A nanobody against a Nocardia contact-dependent growth inhibition immunity protein

The binder covers a mixed surface of helices and loops on the contact-dependent growth inhibition system immunity protein of Nocardia. This surface includes an aromatic loop, a helical patch bearing arginines, and a partly acidic stretch near the C terminus. Every structure and binding outcome here comes from prediction, and nothing has been measured.

Target sequence: MTLEDLDGRWPDPGPDATRLVRTVHRLRRKPLASLGTEDLRVLMAQQVGIQFVLPTVIDKLRSTPLASGDFYPGDLLIATLRAMGPNFSAEQRSELRSIVEWVRSHDYDNAPSELWPLVATL

Starting nanobody (VHH) sequence: QVQLQESGGGLVQAGGSLRLSCTTSGFTSSIKYVSWFRQAPGEEREFVGRINTDDGSTRYADSVKGRFTISRDNAKNTFYLQMNSLKTEDTAVYYCAAKLDGEDENYWGQGTQVTVSS

Folding the sequences together gives this model.
Amino acid sequence: MTLEDLDGRWPDPGPDATRLVRTVHRLRRKPLASLGTEDLRVLMAQQVGIQFVLPTVIDKLRSTPLASGDFYPGDLLIATLRAMGPNFSAEQRSELRSIVEWVRSHDYDNAPSELWPLVATL
Amino acid sequence: QVQLQESGGGLVQAGGSLRLSCTTSGFTSSIKYVSWFRQAPGEEREFVGRINTDDGSTRYADSVKGRFTISRDNAKNTFYLQMNSLKTEDTAVYYCAAKLDGEDENYWGQGTQVTVSS
């Protein structure tokens, strides 16, 4: 089961599509069960398929709050917080808040410096 | 075309030191970060550290803090990973990566093998 299956087919990217556009199209055809941390980070950052992948993202962040895609530890958490909007349930928002508070209390020194200014604006 | 090339890998005894280089070319825009990652067989790629090219600040994984240092030689467009007090668990392929301003994916080098023997 893929995002393409759940959220409909997109027109194929043109020959001049950027690397990022090609990556997003590829990820939409990837089985949801096989999406890695970097795949999820890109989907969250580009706000693609959020409602379908968010439960998996939160499960991963619950287990590993500072899970790392290709940038740095915590880059998935940051991408998820930046994507937070009407699609997030009250429970999902509460879980993310708890994850952030755990990082603050137990893993502050390992958190990316970008996290705390972002949290302050939420 | 942006390209990164790692060099300086090899075999070293535990307790020893090794310096890796990451040579960058084809950059016409600002690099925001250069990062080092490593991957042991059968394991996920692990963050080692990064340098912010704007202010020179660095961050390191706990497993390497105090032993590894990232630096830059602007004259050569080269970034270094100085690895000291090496342990057998540091054995991996080491990759450098660059994140450009405004881009949401890294550019990656091909990797260089570091093997630490007891």

Residues are numbered sequentially along each chain, without an antibody numbering scheme. In the starting model, the binder's CDR3 meets the helical patch (target R19, L20, T23, R41 and Q46) and part of the aromatic loop (target D70, F71, Y72 and P73). Binder framework residues F37, F47 and W108 also rest on that loop, while CDR1, CDR2 and nearby framework reach the target stretch from D109 to E114. Each mutant is compared with the parent sequence, meaning the best design so far.

The swap E105K alters a CDR3 glutamate that forms a salt bridge and a backbone hydrogen bond with target R19, lies against L20 and hydrogen-bonds to T23. Predicted binding is far weaker. The mutant cannot be placed reliably on the target, so its contacts are unknown, but a positive charge beside R19 probably turns attraction into repulsion.

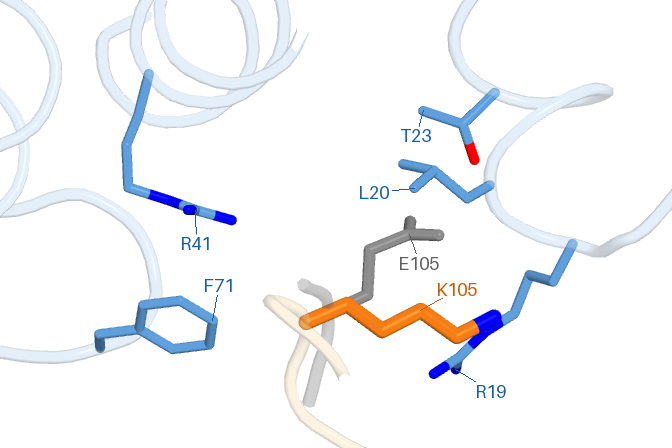
E105K laid onto the parent's pose, with the old side chain in gray, the new one in orange, and target R19, L20, T23, R41 and F71 in blue. In every panel, a dashed line is a polar contact in that particular model; the text counts only contacts that most of the models share.

K99N replaces a CDR3 lysine that rests against target F71. The calculation strongly disfavors this mutant and yields no trustworthy complex. Lysine's long hydrocarbon stem can cover an aromatic ring, and asparagine may be too short and polar to do the same.

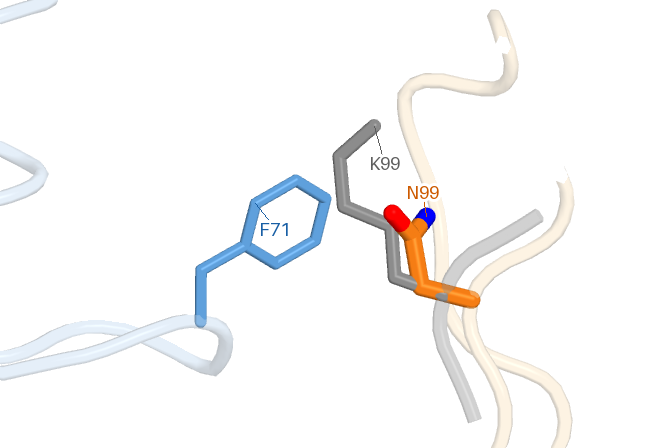
K99N beside target F71.

In N106H, the original CDR3 asparagine links two parts of the target: its backbone hydrogen-bonds to R19, and it also bonds to the backbone of D70 and touches F71. Predicted binding is much weaker, with no dependable binding geometry. Histidine can form hydrogen bonds, but its ring may not fit where the small amide sits.

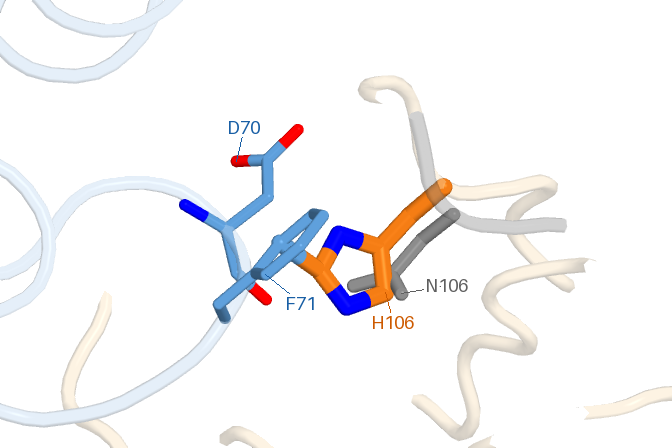
N106H with target D70 and F71.

K99M puts methionine in place of the lysine lying on target F71. Predicted binding is essentially unchanged, and the parent sequence is kept. M99 preserves the F71 contact, while binder Y33 gains packing against target E114 and binder D104 loses its salt bridge to target R41. This suggests that a long, flexible chain matters more at position 99 than a positive charge.

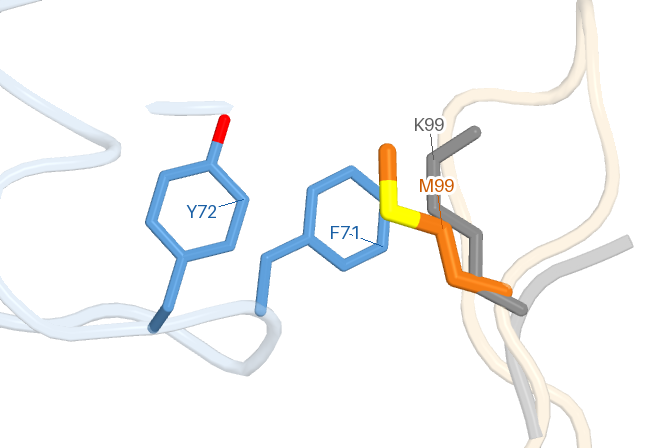
K99M with target F71 and Y72.

N106I exchanges the asparagine that contacts target R19, D70 and F71 for isoleucine. The mutant is heavily disfavored by the calculation, and its position on the target is uncertain. Isoleucine's side chain cannot hydrogen-bond to the D70 backbone, and its branching close to the main chain may also strain CDR3.

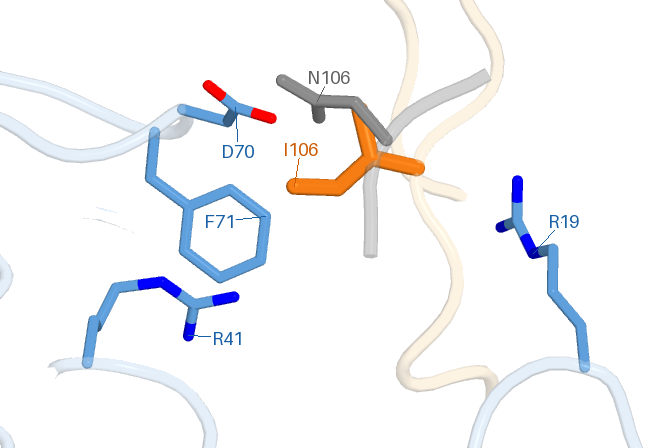
N106I laid onto the parent's pose, with target R19, R41, D70 and F71.

N106L substitutes leucine for the same asparagine, next to target D70 and F71. Predicted binding is far weaker, and no reliable complex emerges. Leucine resembles asparagine in shape but is nonpolar, which points to the side-chain hydrogen bond as an important part of this contact.

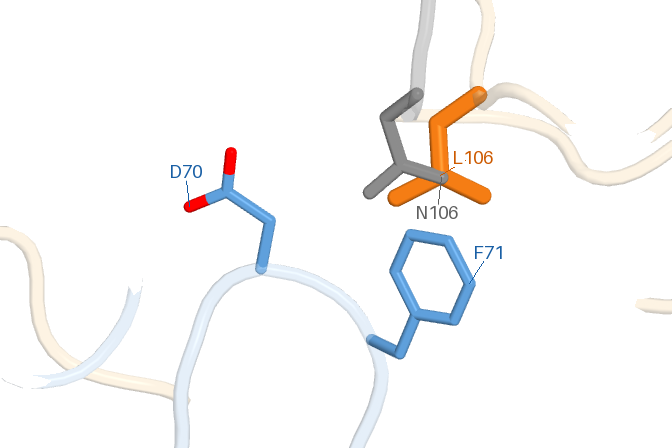
N106L with target D70 and F71.

Y107E changes the CDR3 tyrosine that leans on target R19. Predicted binding is weaker. E107 forms a salt bridge with R19, but binder E103 loses its own bridge to that arginine, and binder E105 loses its backbone hydrogen bond to it. The added acid seems to compete for a residue that is already well engaged.

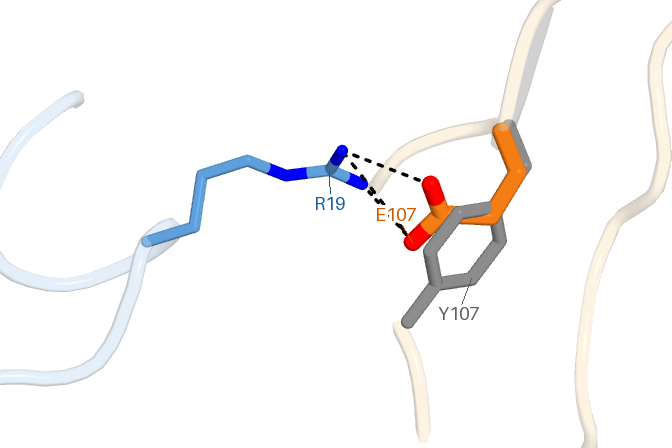
Y107E beside target R19.

K99Y introduces an aromatic ring where lysine contacts target F71. The calculation disfavors it by a wide margin and gives no credible placement. Although aromatic rings often pair well, tyrosine is probably too broad and rigid for a space that accepts lysine or methionine.

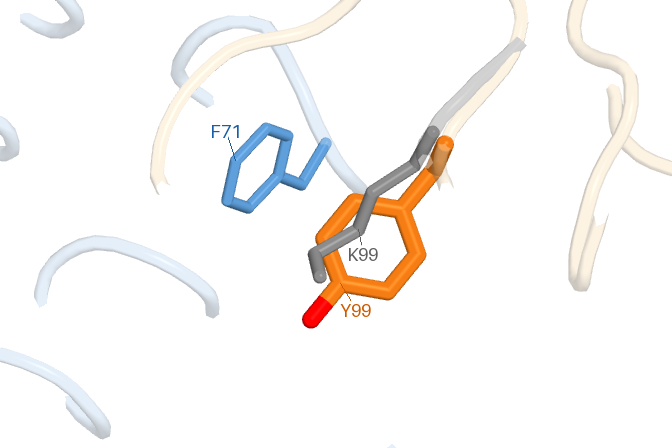
K99Y beside target F71.

Y107L replaces the tyrosine against target R19 with leucine. Predicted binding is much weaker, and the bound arrangement is unresolved. Arginine's flat, charged end can lie on an aromatic face or pair with a carboxylate. Leucine offers neither, which may be why it fares worse than both tyrosine and glutamate.

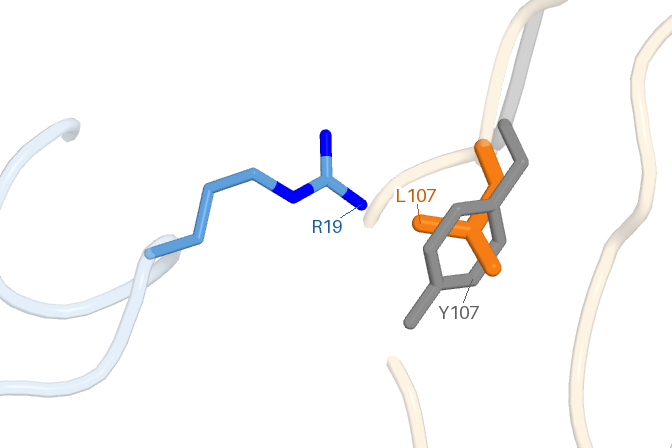
Y107L beside target R19.

N106F places phenylalanine where asparagine bonds to the backbone of target D70 and touches F71. This mutant is strongly disfavored by the calculation, leaving no model sound enough to read contacts from. Added bulk and the loss of the polar group plausibly outweigh any benefit from a ring near F71.

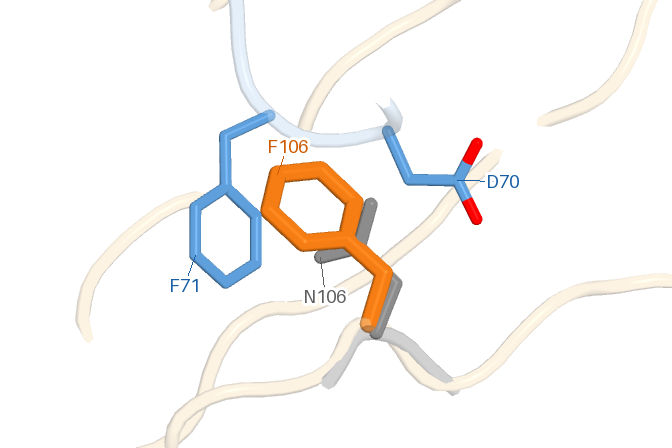
N106F laid onto the parent's pose, with target D70 and F71.

E105S shortens and neutralizes the glutamate that engages target R19, L20 and T23. Predicted binding is far weaker, and the binder has no well-defined position. Since serine brings no repelling charge, the loss of glutamate's reach and negative charge appears sufficient to disrupt the modelled interface.

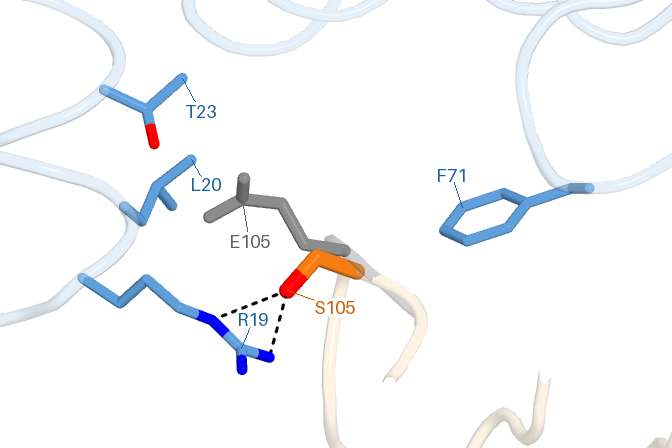
E105S with target R19, L20, T23 and F71.

N106S puts a smaller polar residue in place of the asparagine between target R19, D70 and F71. The calculation disfavors it, though less severely than the earlier swaps here. S106 keeps the backbone bond to R19, hydrogen-bonds to D70 and lies against D70 and F71. Binder S35, D104 and E105 gain contacts with target F71, A45 and L20, respectively, but the salt bridges from binder E103 and D104 disappear, as does the backbone bond from E105 to R19. A small polar side chain apparently preserves the binding mode, while asparagine better aligns CDR3 with the target arginines. The starting design remains the parent sequence.

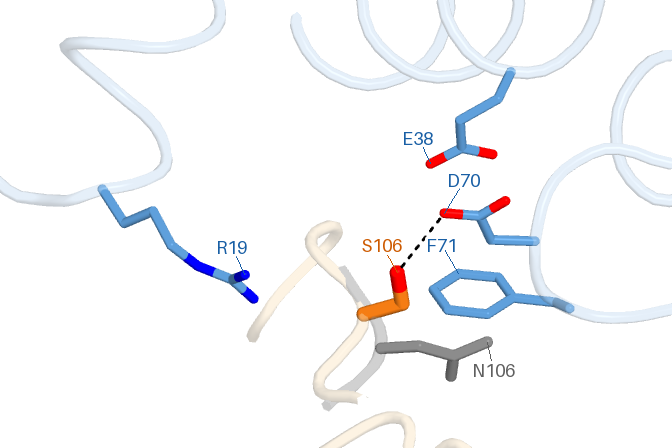
N106S with target R19, E38, D70 and F71.

R50N alters a CDR2 arginine that lies along target Y72 and forms a salt bridge with E114. Predicted binding is stronger, and this mutant becomes the parent sequence. N50 only grazes F71 and Y72. Binder R59, however, leaves the backbone of target D109 and A111 to take over the Y72 and E114 contacts, and binder R45 gains a salt bridge to target D70. The benefit probably comes from these rearrangements more than from asparagine itself.

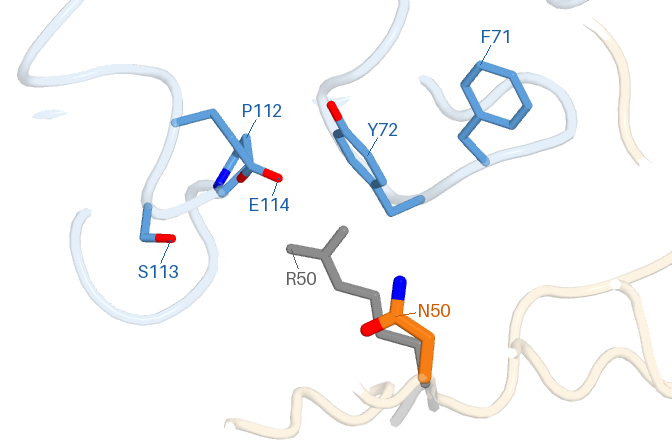
R50N with target F71, Y72, P112, S113 and E114.

Y33K replaces a CDR1 tyrosine that, in the new parent sequence, touches target Y72 and hydrogen-bonds to E114. The mutant is disfavored by the calculation. K33 forms a salt bridge with E114, while binder R59 loses its bridge to that residue and settles against target P112. One ion pair thus displaces another, likely leaving nothing to offset the lost aromatic contact.

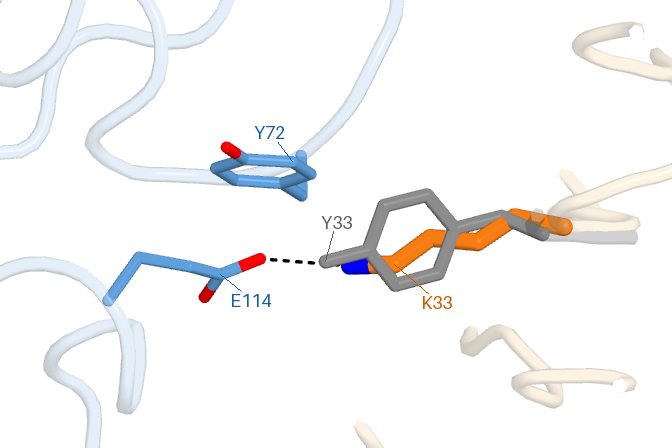
Y33K with target Y72 and E114.

Y33W puts a larger ring system in place of the same tyrosine, beside target Y72 and E114. The calculation favors this swap, and it is carried forward. W33 gives up the hydrogen bond to E114 but lies against both F71 and Y72. Broader coverage of the aromatic loop appears to be worth more than the polar contact.

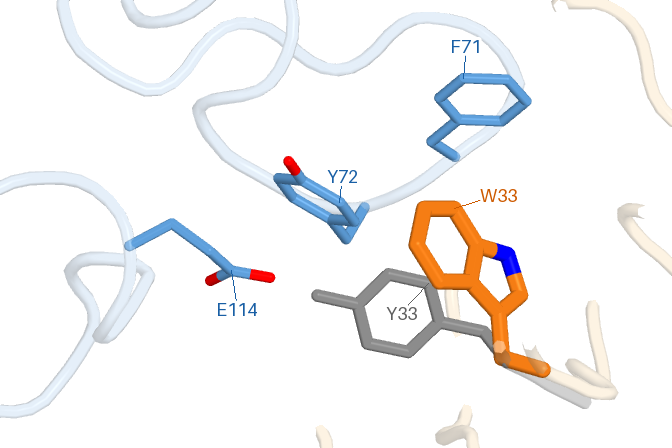
Y33W with target F71, Y72 and E114.

N50R restores arginine where asparagine makes only glancing contact with target F71 and Y72, now with W33 in the binder. Predicted binding is stronger, making this the parent sequence. R50 again lies along Y72 and pairs with E114. The preference at position 50 therefore depends on position 33: asparagine is favored alongside tyrosine, and arginine alongside tryptophan. One possibility is that Y33 and R50 compete for E114 whereas W33 leaves it free, though the contacts do not establish this.

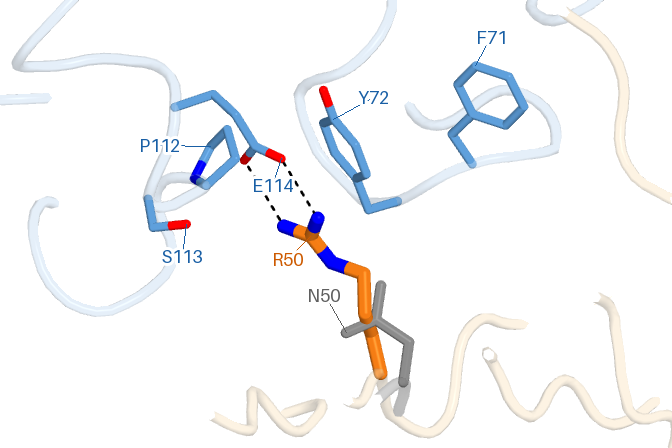
N50R with target F71, Y72, P112, S113 and E114.

R50Q exchanges that arginine, with its contacts to target Y72 and E114, for glutamine. The calculation disfavors the mutant. Q50 hydrogen-bonds to the backbone of target F71, binder R59 moves from target A111 to Y72 and E114, and binder D104 loses contact with target L20. The shift of R59 resembles that in R50N, but with W33 present it seems not to compensate for the missing arginine.

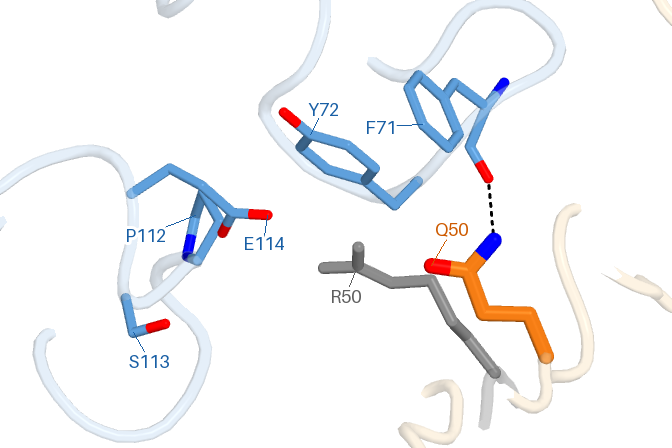
R50Q with target F71, Y72, P112, S113 and E114.

R59E reverses the charge of the CDR2 arginine that hydrogen-bonds to the backbone of target A111. Predicted binding is weaker, so the parent sequence stands. E59 bonds to the backbone and side chain of target S113, and binder F37 and E105 gain packing against target F71 and R19, respectively. The new carboxylate also sits near target E114, and repulsion between them probably outweighs those gains.

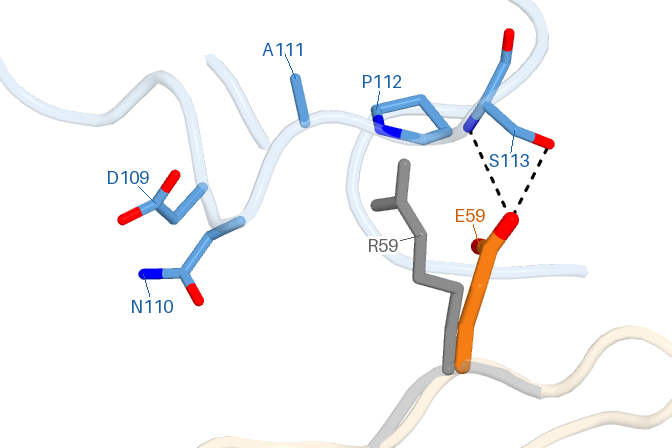
R59E with target D109, N110, A111, P112 and S113.

The best design overall is the one produced by N50R: QVQLQESGGGLVQAGGSLRLSCTTSGFTSSIKWVSWFRQAPGEEREFVGRINTDDGSTRYADSVKGRFTISRDNAKNTFYLQMNSLKTEDTAVYYCAAKLDGEDENYWGQGTQVTVSS

Because R50N is later reversed, this design differs from the start only by Y33W. Its modelled interface is reliable by the calculation's own estimate, and its predicted binding is far stronger than that of the starting nanobody, a difference attributable to that single swap.

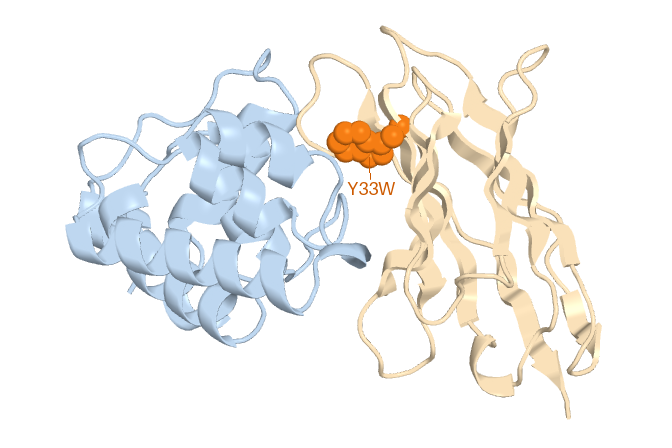
The whole final complex, with the target in pale blue, the binder in pale orange, and the side chain changed by Y33W as orange spheres.

The predictions favor a binder that covers target F71 and Y72 while matching the charges around them. At the aromatic loop, this means tryptophan at binder position 33 and a long, flexible side chain, lysine or methionine, at 99. With W33 present, arginine is preferred at 50, where it reaches both Y72 and E114, and arginine is preferred over glutamate at 59. Toward the helical patch, the predictions favor glutamate at 105, the small amide of asparagine at 106, and tyrosine at 107 against target R19. Binder F37, F47, D62, E103, D104 and W108 also contact the target, but no swap tests their importance.

The calculation argues against removing the acid at 105, placing bulky or nonpolar residues at 106, using a short amide or an aromatic ring at 99, and giving up the rings at 33 or 107. It also disfavors an acid near target E114 and new salt bridges that merely displace existing ones. Finally, the reversal at position 50 suggests that a preference is worth rechecking whenever a neighboring residue changes.